Client: My target is the non-heme iron oxygenase ferredoxin subunit from the Microgenomates group: MGEFVKVGKISEVTNGKMKVFNIGGKQIAIANIDGEYLAFDDACTHAQCSLAGGMLDGHTLTCYCHGAQFDIKTGKVLAPPAPSPISIYKVKVEGEDIFIEI

My starting design is this nanobody, numbered sequentially along the chain: QVQLQESGGGLVQAGGSLRLSCAASGSITTFDNMGWYRQAPGKQRELVAAILGEDLILYANSVKGRFTISRDNAANTVYLQMNSLKPEDTAVYYCNVHERDPDGDSDSYWGQGTQVTVSS

Predicted complex (target, then binder):
Amino acid sequence: MGEFVKVGKISEVTNGKMKVFNIGGKQIAIANIDGEYLAFDDACTHAQCSLAGGMLDGHTLTCYCHGAQFDIKTGKVLAPPAPSPISIYKVKVEGEDIFIEI
Amino acid sequence: QVQLQESGGGLVQAGGSLRLSCAASGSITTFDNMGWYRQAPGKQRELVAAILGEDLILYANSVKGRFTISRDNAANTVYLQMNSLKPEDTAVYYCNVHERDPDGDSDSYWGQGTQVTVSS
């Protein structure tokens, strides 16, 4: 069981935005989709390109380097060339603060 | 900020063609990712075509060979040439662009959409 760590405030991740946070040396992206906050590894599993720099529609994220697609709610690969899923992190919002479980 | 305006939609018979344009205005002259999405009534919005990074081009399987995405960087405009249109292409088509800011964050901009209706 991990521990929830404060990563930032909801004002930093407005609706439709993806923002990368460095937490304990890990690059974790947080997306805000109509008030739903989702946290996932920022590195694409194919070539380690930043997923926060890709195109996001709903829960489907398209990596900008080679077009790999992921479901950011589950971490599953939706389209090649990514060979494996990305890690998903539990998110908790308390007041104005965003926490993730690492 | 950035505003996107789609144009070129309309009513067309099956087998016909349309060319969509998405003009960007505001303080930004280039984008890292540019694309077209569509949403039919009662369905989820789906990616149709995208230009990613420098020159990677992606198409949905349903439009490969019929649709062509292109851009004119001098005009801050992305285009979608849609040939051999089918009734199942009927949807609102949205332009979407992404810009990465210096902090590594991603900003996303959506157009208002343009209706494409393909009649049999």

How does it sit on the target?

Consultant: It has no reliable predicted placement, so its contacts are unknown. All structures and binding effects here are computed, not measured. Each trial makes substitutions in the binder and is compared with the best design so far, the incumbent.

Client: Would you expect N33K/M34V to destabilise the complex?

Consultant: Yes, it is likely destabilised. CDR1 gains a positive charge and trades a flexible methionine for a shorter, branched valine. Neither version has a dependable pose, so contacts cannot explain the loss.

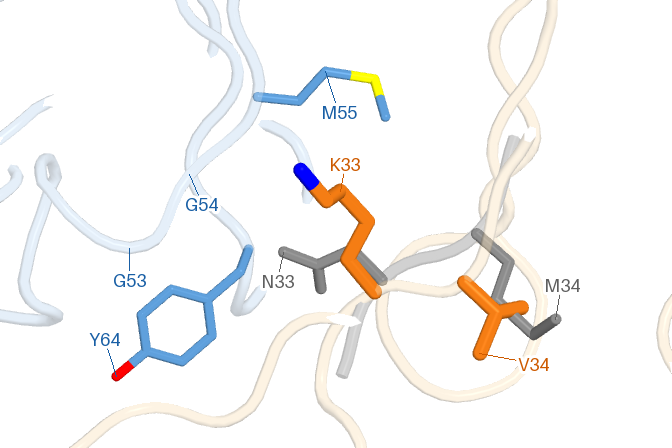
N33K/M34V, with old side chains in gray, new ones in orange, and target G53, G54, M55 and Y64 in blue. Here and below, any dashes link polar atoms that lie close in one sampled model; the description keeps to bonds found in a majority of the models.

Client: Would A50D/L56M be a stronger or a weaker candidate for binding?

Consultant: Weaker, by prediction, and the placement stays uncertain. In CDR2, an acid at the often sheltered position 50 may be costly, but its effect cannot be separated from the methionine's.

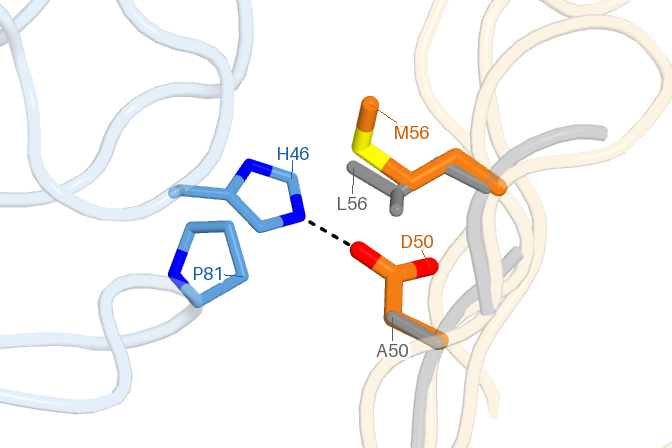
A50D/L56M with target H46 and P81, the old binder laid onto the new pose.

Client: Should N33G/S106K be considered a downgrade from the incumbent?

Consultant: Yes, a predicted downgrade. Glycine removes a polar side chain from CDR1, while lysine adds length and charge to CDR3. No clear binding mode emerges.

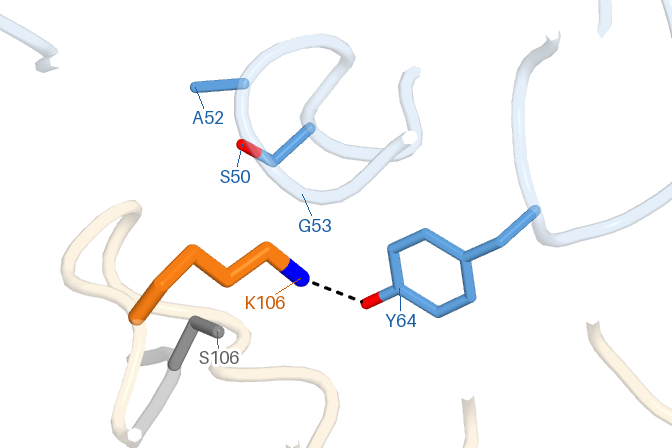
S106K with target S50, A52, G53 and Y64, the old binder overlaid on the new pose.

Client: Is R100K/S106N likely to destabilise the complex?

Consultant: Yes, lower stability is expected. These CDR3 substitutions are conservative, keeping a positive charge at 100 and a neutral polar group at 106, and the interface remains undefined.

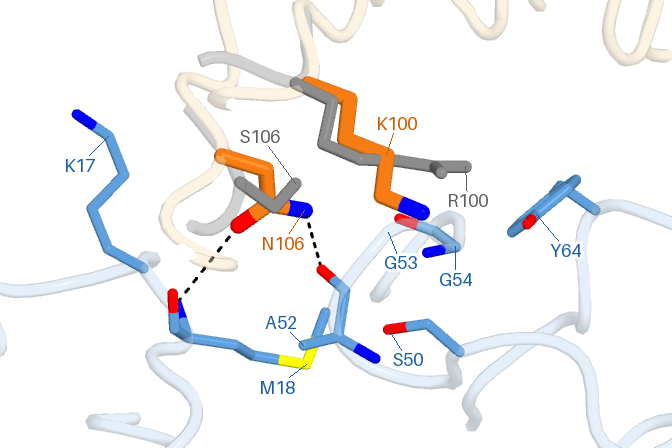
R100K/S106N with target K17, M18, S50, A52, G53, G54 and Y64.

Client: Does L58H/D107H make a stronger or a weaker candidate?

Consultant: Weaker, the predictions suggest. Histidines replace a hydrophobic residue in CDR2 and an acid in CDR3. Without a trustworthy pose, I cannot tell which matters.

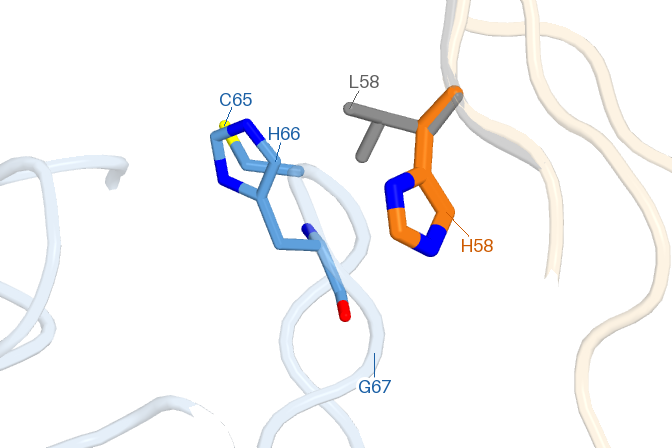
L58H with target C65, H66 and G67, the old binder laid onto the new pose.

Client: Is E54R a downgrade?

Consultant: Yes, it is computed to be. This lone substitution reverses a CDR2 charge, so glutamate appears preferable to arginine here, though no reliable contact shows why.

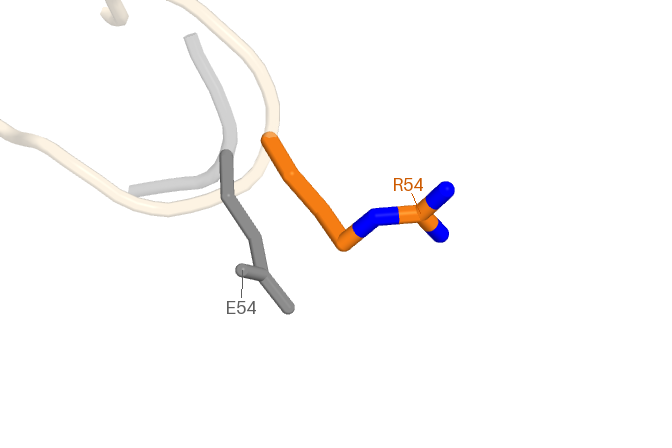
E54R, with no target residue close enough to draw.

Client: Would D107E/S108D destabilise the complex?

Consultant: Yes, that is the prediction. One acid lengthens and another joins an already acidic CDR3. Repulsion within the loop is conceivable, but the binder still has no settled position.

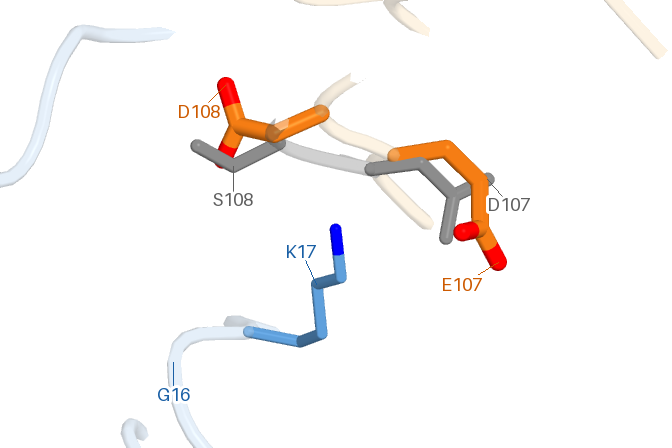
D107E/S108D with target G16 and K17.

Client: Would T29Y/R100V bind more strongly or more weakly?

Consultant: More weakly, as modelled. CDR1 gains an aromatic ring, and CDR3 exchanges its arginine for a small hydrophobic residue. The added nonpolar surface brings no convincing placement.

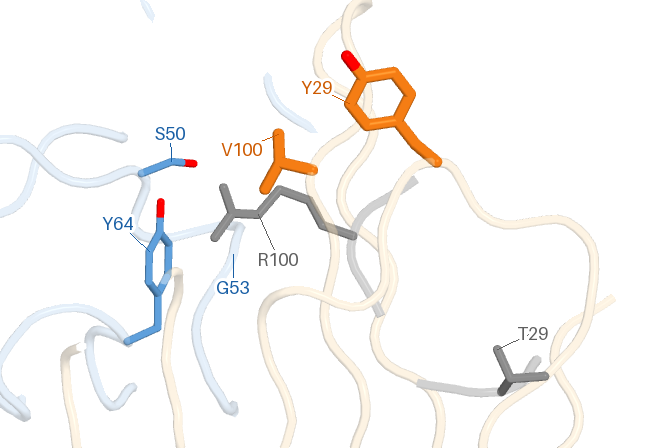
T29Y/R100V with target S50, G53 and Y64.

Client: Should we count N33Y/L52W as a downgrade?

Consultant: Yes, a predicted one. Large rings in CDR1 and CDR2 can bury more surface, but only where the shapes match, and no dependable fit appears.

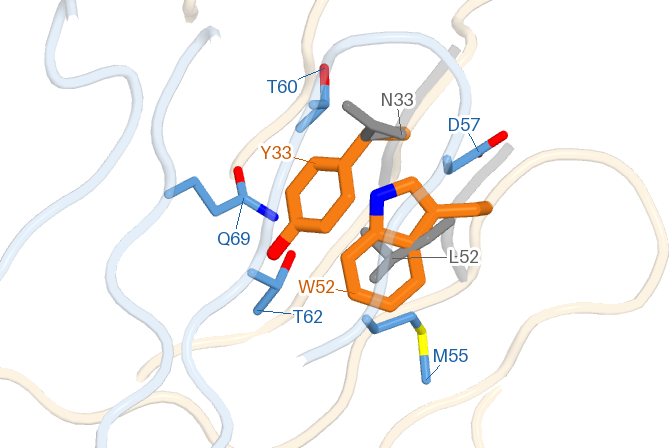
N33Y/L52W with target M55, D57, T60, T62 and Q69, the old binder overlaid on the new pose.

Client: Do you expect A50I/H98M to destabilise the complex?

Consultant: Yes, I expect so. Both put hydrophobic side chains near loop bases, in CDR2 and CDR3. Their partners on the target, if any, are unresolved.

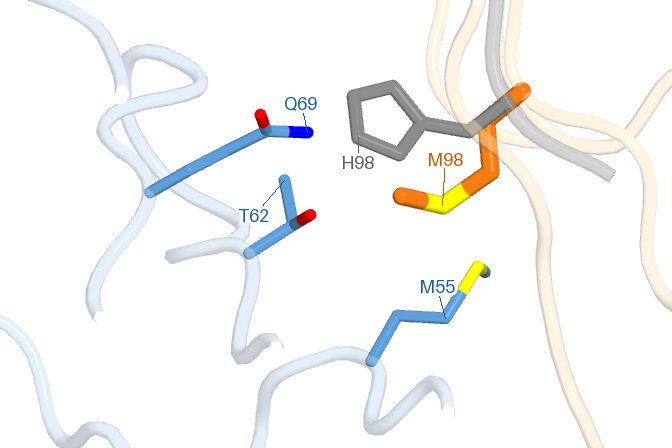
H98M with target M55, T62 and Q69, the old binder laid onto the new pose.

Client: Is N33W/N96F a stronger or a weaker candidate?

Consultant: Weaker, by prediction. Small amides in CDR1 and CDR3 become bulky aromatics. They might crowd the binding face, although the pose is too uncertain to say.

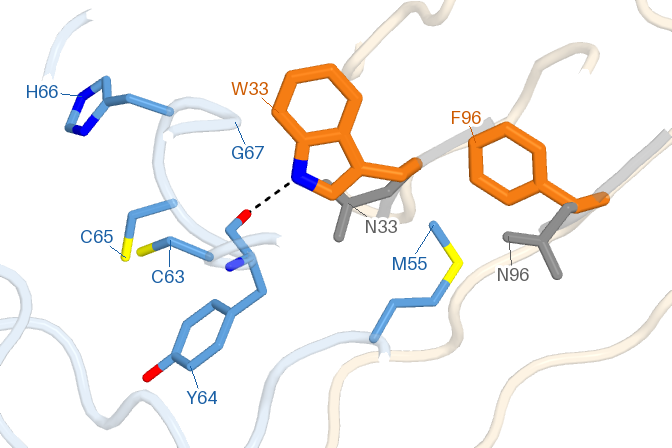
N33W/N96F with target M55 and C63 through G67, the old binder overlaid on the new pose.

Client: Would N33R/L58W be a step down from the incumbent?

Consultant: Yes, a computed step down. A long cation in CDR1 and a broad ring in CDR2 leave the placement unsettled. The starting design remains the incumbent.

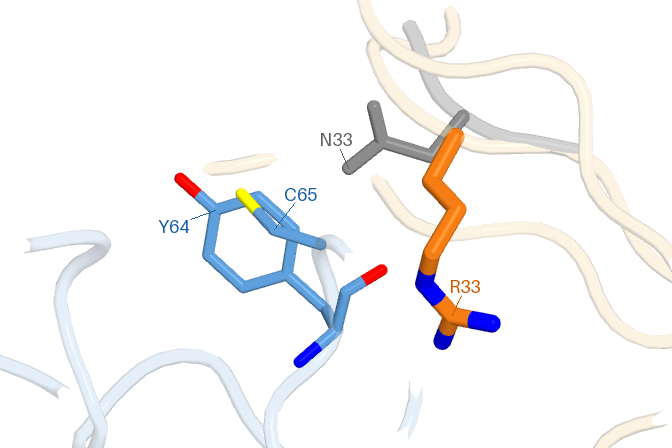
N33R with target Y64 and C65, the old binder laid onto the new pose.

Client: Would you expect L58I/S108Q to destabilise the complex?

Consultant: No, it is predicted to be greatly stabilised. Where no contacts could be trusted, there is now a credible pose. In CDR2, I58 rests against target T62, and in CDR3, Q108 hydrogen-bonds to the backbone of target G16. Branched isoleucine may suit threonine's small surface, while glutamine offers polar groups with more reach than serine. Neither substitution is tested alone, so the credit belongs to the pair. Both carry forward.

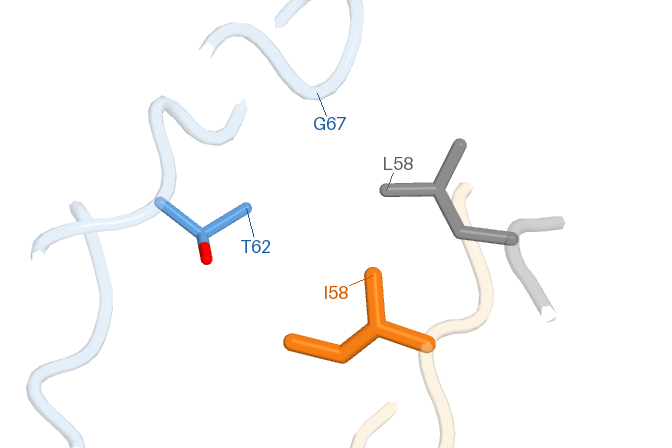
L58I with target T62 and G67.

Client: Would adding G53M give a stronger or a weaker candidate?

Consultant: Far weaker, the predictions say. Binder G53, in CDR2, only grazes target Y64, and with methionine there the reliable pose disappears. The loop may need glycine's backbone freedom, or simply lack room for a long side chain. Glycine stays.

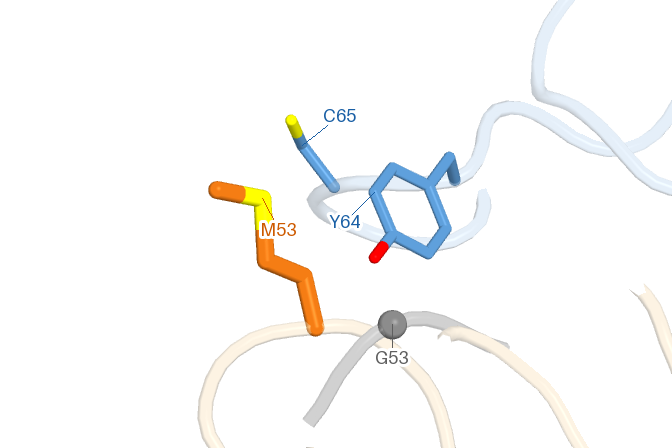
G53M with target Y64 and C65.

Client: Should H98T be considered a downgrade?

Consultant: No, a predicted upgrade. At this CDR3 position, histidine and threonine both merely brush target G53, G54 and M55, so the direct contacts do not explain it. Elsewhere, binder Y37 gains packing against target D57, binder R45 forms a salt bridge with that acid, and binder N96 meets target M55. Meanwhile, Y37 loses its hydrogen bond to the backbone of target L56, and binder L47 loses its packing and backbone hydrogen bond with D57. The smaller residue may let the neighbouring surface settle differently. H98T joins the incumbent.

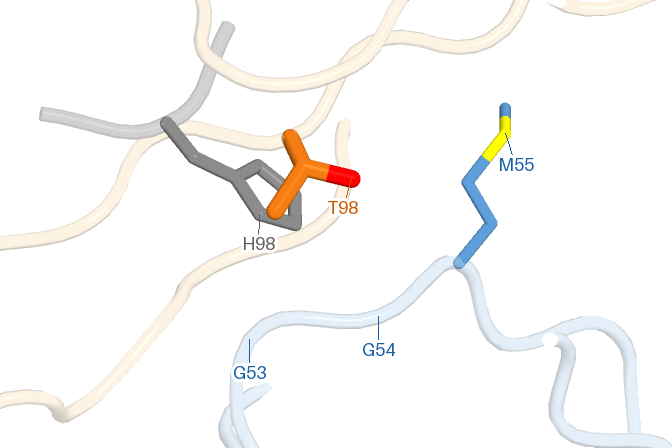
H98T with target G53, G54 and M55.

Client: Is L52R likely to destabilise the complex?

Consultant: Yes, it is modelled as less stable. In CDR2, L52 lies against target M55 and Y64, whereas arginine keeps only Y64. Binder Y37 and N96 also lose M55, and binder L56 leaves target H66. New packing appears, from binder A50 to M55 and from binder L56 and I58 to Y64, but apparently does not compensate. A compact hydrocarbon probably suits this methionine and aromatic ring better than a long, charged side chain. Leucine stays.

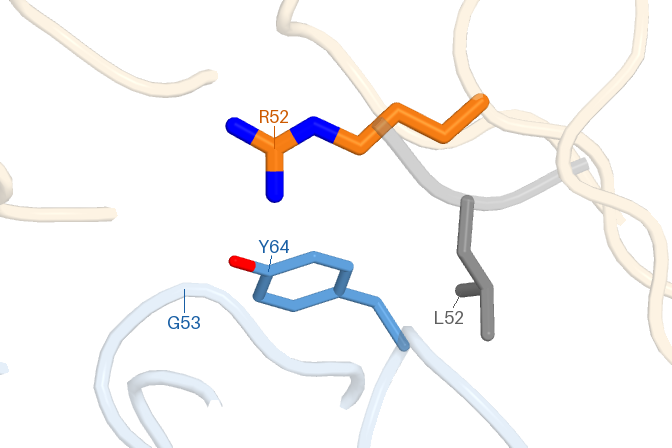
L52R with target G53 and Y64, the old binder overlaid on the new pose.

Client: Would S106Y be a stronger or a weaker candidate?

Consultant: Much weaker, by prediction. In CDR3, S106 hydrogen-bonds backbone to backbone with target M18 and also bonds to the backbone of target A52. Tyrosine exchanges these bonds for packing against target S50, A52 and G53, and the binder shifts. The contacts gained with H98T vanish, including the R45 salt bridge, while the earlier Y37 and L47 contacts return. The ring may be too large to let the loop approach the target backbone. Serine stays.

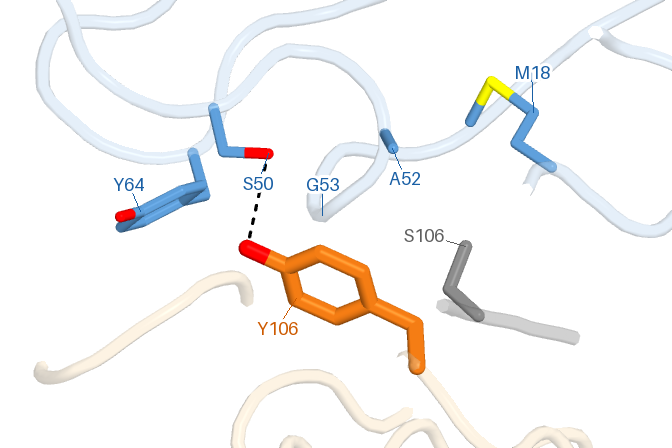
S106Y with target M18, S50, A52, G53 and Y64.

Client: Which design comes out best overall?

Consultant: L58I/H98T/S108Q, predicted to be far better than the start, with moderate confidence in its interface. Its sequence is: QVQLQESGGGLVQAGGSLRLSCAASGSITTFDNMGWYRQAPGKQRELVAAILGEDLIIYANSVKGRFTISRDNAANTVYLQMNSLKPEDTAVYYCNVTERDPDGDSDQYWGQGTQVTVSS

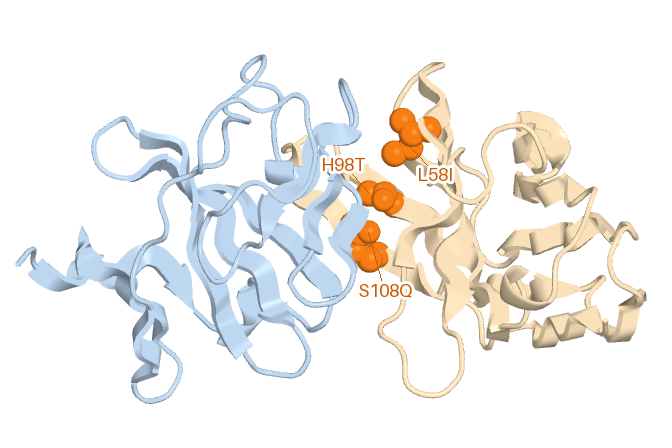
The whole final complex, with the target pale blue, the binder pale orange and the L58I/H98T/S108Q side chains as orange spheres.

Client: What does this target want from a binder?

Consultant: The predictions favour a polar CDR3 that engages the target's backbone. Small S106 bonds to target M18 and A52. Q108 pairs its backbone with target G16, hydrogen-bonds to the backbones of target G54 and L56, and lies against target M55 and L56. Acids flanking S106 match the target's lysines: D105 forms a salt bridge with K19, and D107 with K17.

They also favour enclosing target M55 with binder N33, Y37, L52 and N96, with aliphatic L52 reaching target Y64 as well. Binder N33 and R100 meet target G53, and binder L56 rests on target H66. The framework surrounds target D57 with aromatic Y37 and W110 and positively charged R45. Many of these roles come from the modelled structure, without an isolated substitution to test them.

Threonine is preferred to histidine at binder position 98, and I58 is favoured together with Q108, although it is not among the final design's main contacts. The predictions argue most clearly against bulk at binder positions 53 and 106, and also against arginine in place of the hydrophobic L52.